# Minibinder swaps against a DUF433 domain-containing protein

The target is a DUF433 domain-containing protein from Thermoleophilia, or possibly one domain of it.

Target sequence: MGRASRTFSARFAGDVVERLEARTDNKSALAERYVDEGMRMDDHPGITFRDGPAGRRAALAVGPDVWEVVSVLKSGEDSGAAAITGTAEYLQLDASQVRAAVGYYAVFQDEIDNWISRNRQEAEAAEAAWRREQALLS

Starting minibinder sequence: MIEEALKKFEEILESVKKEVDDDEELDEKIERFEGLIKVVRKKYEDADDDDDDDDEELLASLVRFLFILGAEIIFAVKRIKKK

Co-folded model of the target and the binder:
């Protein structure tokens, strides 16, 4: 999450700089993303980041997005190990993968809650539009 | 793939419709689930190359929502059935 930026200086090997420059017109933004995501991946084994039409988001390296795992987990009334097991069974994941998503959520709760809220709002709007259409044609 | 997801949702729907009676709240959730599956399947079958970016994003969003709603229903059925 953003705070006021601060300057940081580092020296990189020339070939690293060249590869970075080849990828983007905004080296500072991409370098920051790589560093931040690299640290997050080190702290949360099994988590990666993927681009998509709705934006870049945290995901299981093998499996769904973190927000999807958390949404499924929140759908049940179980807690603790039972919640982990039930979620893993539904998503066809290992329990360790669900625990990784939960660990990420514990640190980046606002980020993931925003993804959940956005997707819920979009789906509810689509459902409402469909129901209005059906009511008109009835 | 969207087709694979739809087939799984339809399997879930058929399974849960057979298992629960006399629970109005759960019946409402199942009806909602069924309605959304139909919307997604129709949009998926009607899609073509010309209609693309907004429709694909909407379909993906609805599919993801259906995974969540399906989980709610499955977990509710298990709780009612208790083992």
């Amino acid at each position: 999450m953003g705070r006021a930026s601060r300057t940081f200086s580092a020296r990189f090997a020339g070939d690293v700089v060249e590869r970075l420059e080849a990828r983007t017109d905004n080296k500072s933004a991409l370098a920051e993303r790589y560093v931040d995501e690299g640290m997050r991946m080190d702290d949360h084994p099994g988590i990666t980041f993927r681009d998509g039409p709705a934006g870049r988001r945290a995901a299981l390296a093998v499996g769904p997005d973190v927000w999807e795992v958390v949404s499924v987990l929140k759908s049940g009334e179980d807690s603790g190990a039972a919640a982990i097991t039930g979620t893993a069974e539904y998503l066809q994941l290992d329990a360790s993968q669900v625990r990784a998503a939960v660990g990420y959520y514990a640190v980046f709760q606002d980020e993931i809650d925003n993804w959940i809220s956005r997707n819920r709002q979009e789906a509810e709007a689509a459902e409402a539009a469909w129901r209005r259409e059906q009511a008109l044609l009835s | 793939m969207i087709e694979e997801a739809l087939k799984k949702f339809e399997e879930i729907l058929e399974s849960v419709k057979k298992e629960v009676d006399d629970d109005e709240e759960l019946d409402e959730k199942i009806e909602r689930f069924e309605g959304l599956i139909k919307v997604v399947r129709k949009k998926y079958e009607d899609a073509d190359d010309d209609d693309d970016d907004d429709d694909e994003e909407l379909l993906a969003s609805l599919v993801r929502f259906l995974f969540i709603l399906g989980a709610e229903i499955i977990f509710a059925v298990k709780r009612i059935k208790k083992k």

Every structure and every change in binding described here is a prediction, and none has been measured.

## A71I

The A71I mutant is expected to be a much weaker binder than the starting design. In the starting design, A71 on the binder's third helix lies against the target's V72 and Y90 and makes a backbone hydrogen bond with Y90. With isoleucine there, the complex has no reliable predicted arrangement. Alanine probably lets the helix sit close to the target, in a space too tight for a side chain that branches right next to the backbone.

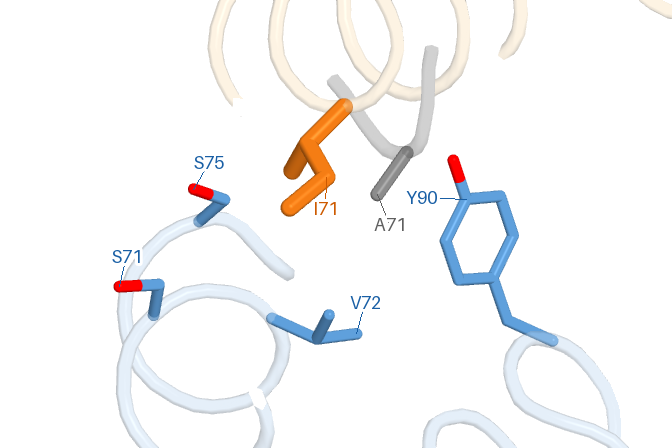
The binder's A71I swap near target residues S71, V72, S75 and Y90, with the old side chain in gray, the new one in orange and the target's residues in blue. Throughout, dashed lines are the polar contacts of just the one model drawn; a bond that most other predictions lack is treated as absent in the text.

## A71L

With A71L, predicted binding is sharply reduced from that of the starting design. Alanine's fit against the target's V72 and Y90 again gives way to a complex that cannot be modelled with confidence. Leucine branches farther from the backbone than isoleucine does, so the likely problem with both is bulk, wherever the branch falls.

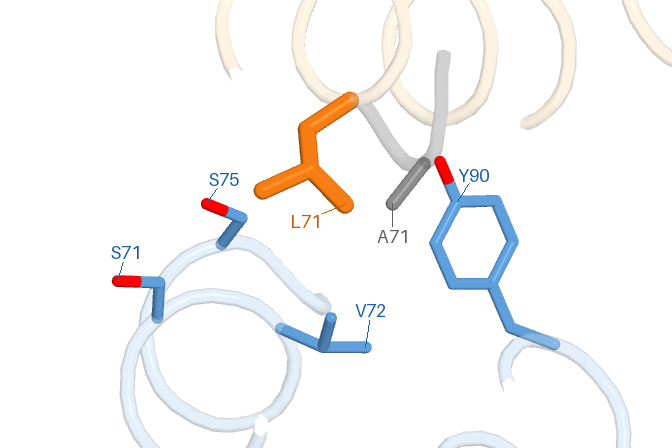
A71L on the binder, shown with the target's S71, V72, S75 and Y90.

## R32I

Swapping R32 for isoleucine is predicted to be harmful. This arginine, on the binder's second helix, rests against the target's E127 and forms a salt bridge with it. Isoleucine keeps the touch but has no charge to offer the glutamate, which may account for the decline. The binder's L62 also loses contact with the target's A123. The starting design remains the running best.

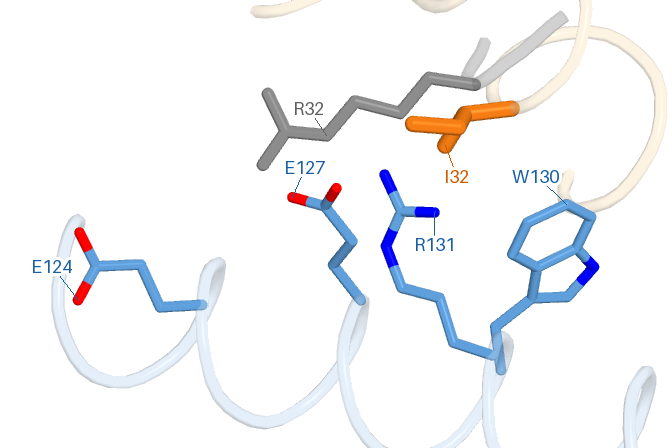
The binder's R32I swap beside the target's E124, E127, W130 and R131.

## I74M

I74M leaves predicted binding essentially unchanged. I74, on the binder's third helix, only grazes the target's Y90, and the more flexible methionine does the same. Trading one hydrophobic side chain for another seems to matter little at so light a contact, and the swap is not carried forward.

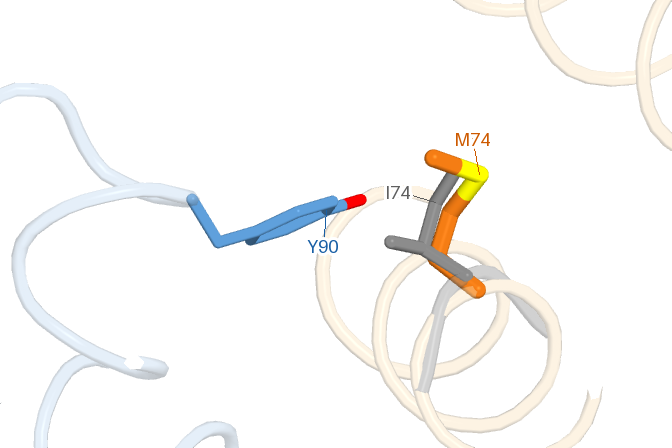
Binder swap I74M next to the target's Y90.

## S61L and I68V

Together, S61L and I68V are expected to make a weaker binder than the starting design. Both are on the binder's third helix, where S61 hydrogen bonds to the target's E122 and I68 leans on the target's S71. Leucine cannot form the serine's side-chain hydrogen bond, and valine has less reach than isoleucine. The mutant's placement on the target is too uncertain to show new contacts, and this pair alone cannot tell which swap is responsible.

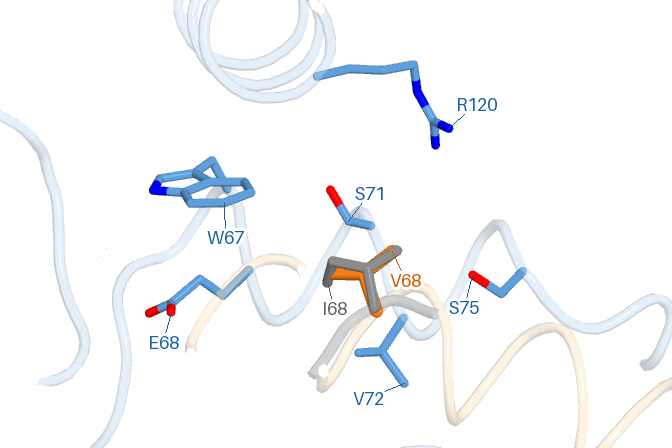
The binder's I68V swap among target residues W67, E68, S71, V72, S75 and R120.

## F67Q

Predicted binding is greatly improved by F67Q. On the binder's third helix, F67 lies against the target's Y90 and makes a backbone hydrogen bond with it. Glutamine preserves both interactions, adds a side-chain hydrogen bond to Y90 and also reaches the target's L91. Elsewhere, the binder's L62 slips off the target's A126.

Tyrosine has both a ring and a hydroxyl, and glutamine may suit it because its methylene groups can pack while its amide offers hydrogen bonding that phenylalanine lacks. This mutant becomes the running best.

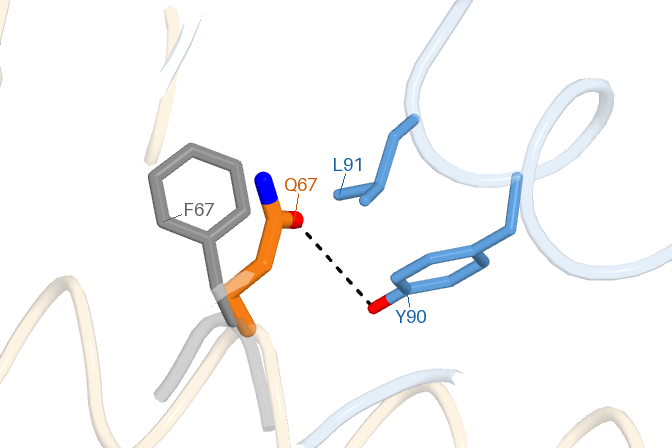
F67Q on the binder, with the target's Y90 and L91.

## I68V

Made on the F67Q design, I68V is predicted to be harmful. In this background the binder's I68 touches the target's W67 and S71, while valine, one carbon smaller, holds on to S71 only. The extra carbon plausibly gives a snugger fit here. The result also suggests that I68V contributes to the decline seen when it is paired with S61L. Isoleucine stays.

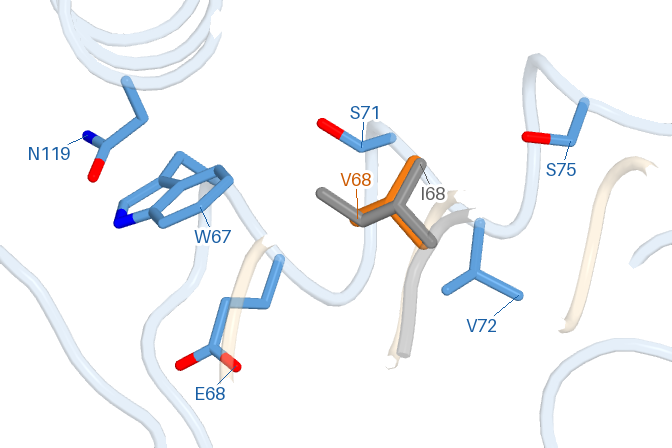
Binder swap I68V, drawn with the target's W67, E68, S71, V72, S75 and N119.

## S61N

The S61N mutant is expected to be a stronger binder than the running best. With F67Q in place, the binder's S61 hydrogen bonds to the target's N119. Asparagine makes a backbone hydrogen bond with N119 and also bonds to the target's E122, and the binder's L62 regains its contact with the target's A126. A longer side chain that can both donate and accept hydrogen bonds seems well matched to this polar patch. The running best now carries F67Q and S61N.

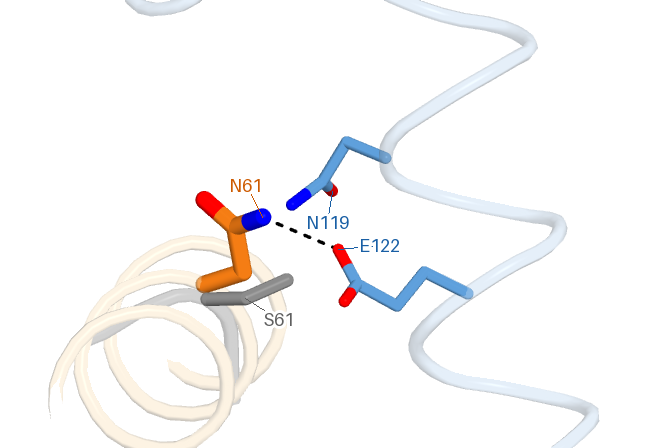
The binder's S61N swap with target residues N119 and E122.

## L62A and F65Q

When L62A and F65Q are added together, predicted binding is improved. Both shed hydrophobic bulk from the binder's third helix. L62 sits on the target's A123 and A126, whereas alanine meets the target's W130 instead. At position 65, glutamine keeps phenylalanine's contacts with the target's R120 and A123.

The binder's second helix changes partners too. Its V39 gains contact with the target's R131 and a backbone hydrogen bond with Q134, and its K42 settles against that same glutamine. In exchange, the binder's R32 gives up a salt bridge with the target's E124 and its contact with E127, and the binder's N61 loses its backbone hydrogen bond with N119.

The smaller side chains may let the target's last helix settle differently against the binder, but neither swap is tested alone, so the credit belongs to the pair. Both join the running best.

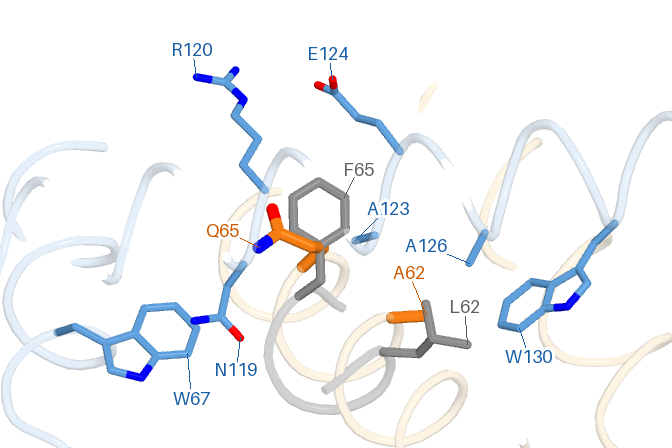
Binder swaps F65Q and L62A near the target's W67, N119, R120, A123, E124, A126 and W130.

## K38G and E57D

Combining K38G with E57D is predicted to be very harmful. K38, on the binder's second helix, has no lasting contact with the target, and glycine only brushes the target's W130. On the third helix, E57 and the shorter aspartate both touch the target's loop residue P53.

The larger changes are nearby. The binder's L36 leaves the target's E127, and its V39 trades R131 and Q134 for the target's A126. New contacts from the binder's E31 to the target's R131, and from its K42 to W130, evidently do not compensate. Glycine tends to destabilize helices and could be unsettling this one, though its effect is not separated from that of E57D. Neither swap is kept.

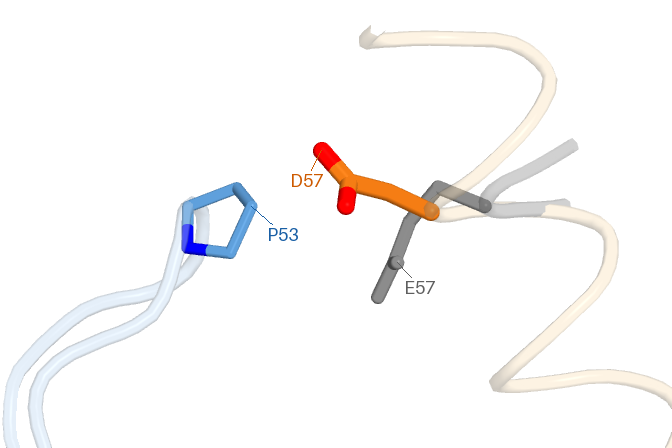
The binder's E57D swap beside the target's P53.

## F75W

F75W is expected to give a weaker binder than the running best. F75, toward the end of the binder's third helix, nestles among the target's V72, S75, G76, G86 and Y90. Tryptophan retains only G76 of these and lies along the target's loop at E77 and D78. The binder's K78 also loses its salt bridge with the target's E89, although its N61 picks up a hydrogen bond to E122. The larger ring probably does not fit the hollow that phenylalanine fills, and ends up against acidic residues that offer poorer hydrophobic packing.

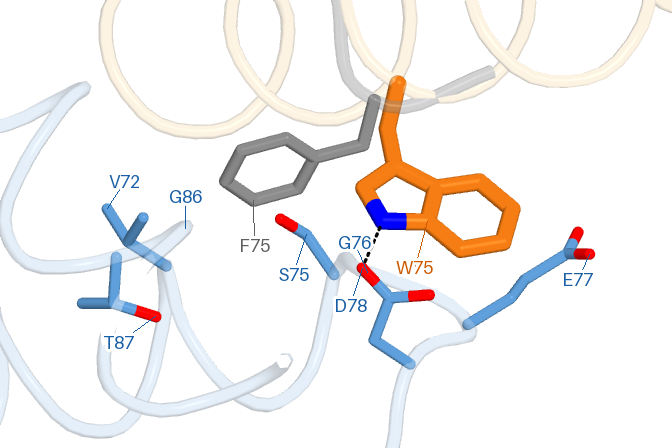
F75W on the binder, among the target's V72, S75, G76, E77, D78, G86 and T87.

## E72L

Predicted binding is reduced by E72L. The glutamate, on the binder's third helix, rests against the target's S75, which leucine hardly reaches. The binder's N61 gains a hydrogen bond to the target's E122, but the mutant still falls behind the running best. A polar side chain may be the better neighbor for a serine, since leucine adds hydrophobic surface here with little to bury it against.

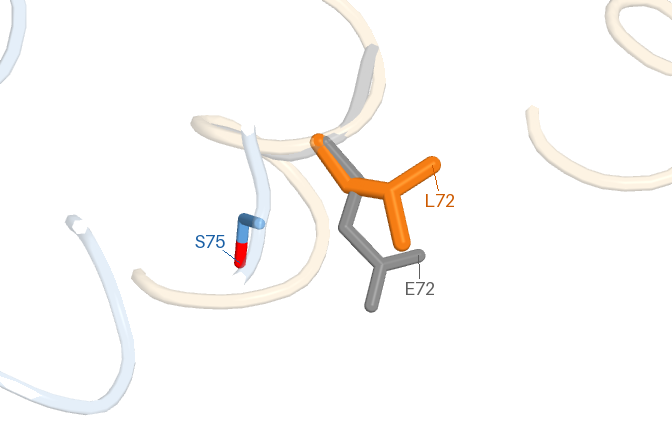
Binder swap E72L with the target's S75.

## K42R

The K42R swap is predicted to be harmless, with no clear gain either. Lysine and arginine at this position on the binder's second helix both lie against the target's Q134, and their similar length and shared charge probably make them interchangeable. The hydrogen bond from the binder's N61 to the target's E122 appears here as well, without an evident benefit. The running best keeps its lysine.

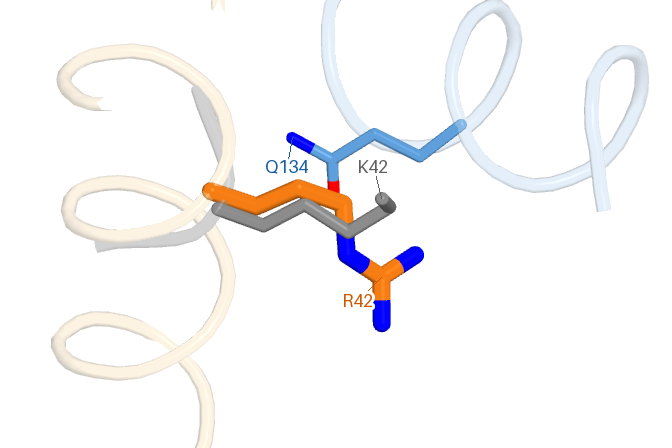
The binder's K42R swap next to the target's Q134.

## K38G and I68V

A mutant with both K38G and I68V is expected to be a far weaker binder than the running best. Glycine again just skims the target's W130, where lysine makes no consistent contact. The whole binder shifts on the target, and V68 touches the target's W67 and E68 in addition to S71, the isoleucine's partner in the running best. The shift also puts the binder's R64 near the target's R57, an unfavorable meeting of positive charges.

As in the other K38G mutant, the binder's L36 leaves E127, its V39 moves from R131 and Q134 to A126, and its E31 bonds with R131. This repeated pattern points toward the glycine, but K38G is never tested alone, and I68V is unfavorable by itself in an earlier background. Both swaps are dropped.

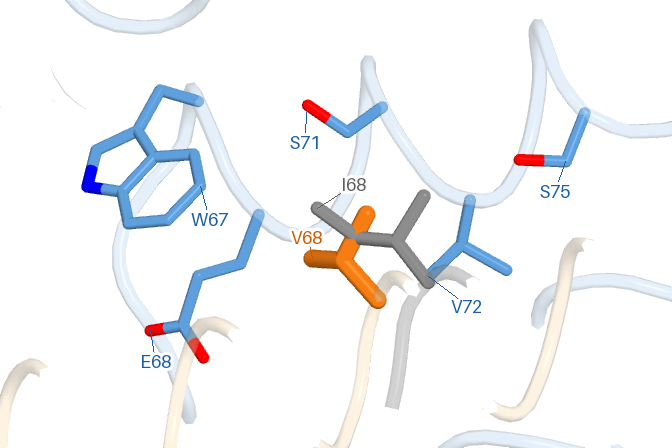
I68V on the binder, shown with the target's W67, E68, S71, V72 and S75.

## K43V

With K43V, predicted binding is reduced. K43, on the binder's second helix, lays its hydrocarbon stem on the target's W130 and forms a salt bridge with the target's E133. Valine keeps the tryptophan contact but cannot pair with the glutamate, so the charge appears to matter. The binder also loses V39's backbone hydrogen bond with the target's Q134, Q65's contact with R120 and K78's salt bridge with E89. The running best is unchanged.

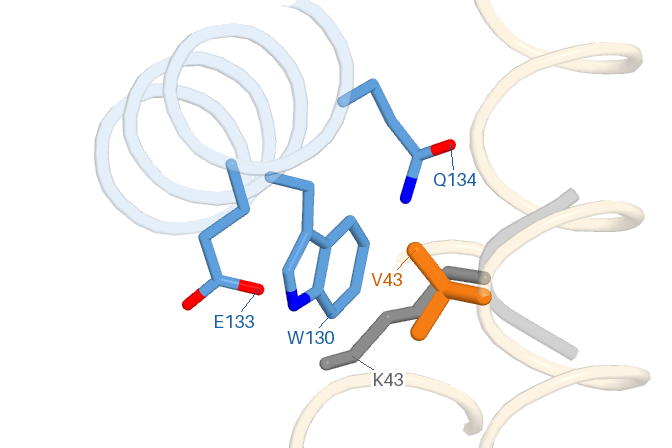
The binder's K43V swap near the target's W130, E133 and Q134.

## K43E

Reversing the charge with K43E is predicted to be severely harmful. Lysine engages the target's W130 and E133, while glutamate holds no stable contact with the target at all. The binder's L36 also parts from E127, and its V39 from R131 and Q134. The binder's K8 gains a hydrogen bond to the backbone of the target's Y90, and its I68 touches W67, to little avail. Repulsion from E133 would explain why an acidic residue fares even worse than neutral valine. The lysine is retained.

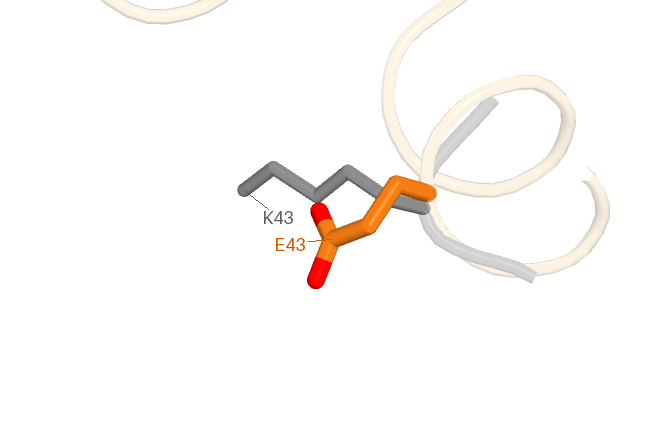
The binder's K43E swap, with the old binder overlaid on the new pose and no target residue near enough to be drawn.

## The final design

The best design overall carries S61N, L62A, F65Q and F67Q, all on the third helix. It is expected to be a much stronger binder than the starting design, and its interface is modelled with confidence.

Final sequence: MIEEALKKFEEILESVKKEVDDDEELDEKIERFEGLIKVVRKKYEDADDDDDDDDEELLANAVRQLQILGAEIIFAVKRIKKK

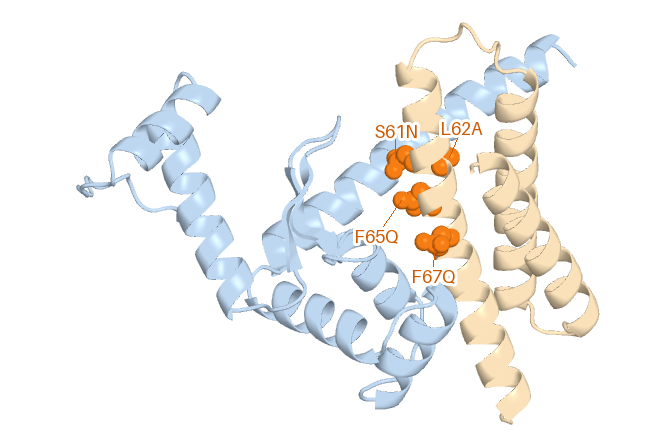
The whole final complex, with the target in pale blue, the binder in pale orange and the side chains that differ from the start as orange spheres.

## What this target wants from a binder

The predictions favor a close fit between the binder's third helix and the target's V72 and Y90. That means a small alanine at binder position 71, phenylalanine rather than tryptophan at 75, and isoleucine rather than valine at 68, against the target's S71. Glutamine at 67, beside the target's Y90 and L91, gives the largest predicted gain.

Earlier on that helix, the predictions prefer asparagine at 61, near the target's N119 and E122, and alanine at 62 together with glutamine at 65. Glutamate suits position 72 better than leucine does. The binder's R64, K78 and R79 form salt bridges with the target's E68, E89 and E77 in the final model, though none is varied.

On the binder's second helix, the predictions favor lysine at 43, meeting the target's W130 and E133, with L36 and V39 resting along the same target helix. Arginine is preferred to isoleucine at 32 in the starting design, although in the final model it has no salt bridge and sits near the target's like-charged R120. Positions 42 and 74 tolerate the conservative swaps tried.

The main things to avoid are bulk at binder position 71, an acidic residue at 43 and, probably, glycine at 38. None of the swaps toward a larger or more hydrophobic nonpolar side chain improves predicted binding. This target appears to reward a snug fit and well-placed polar groups.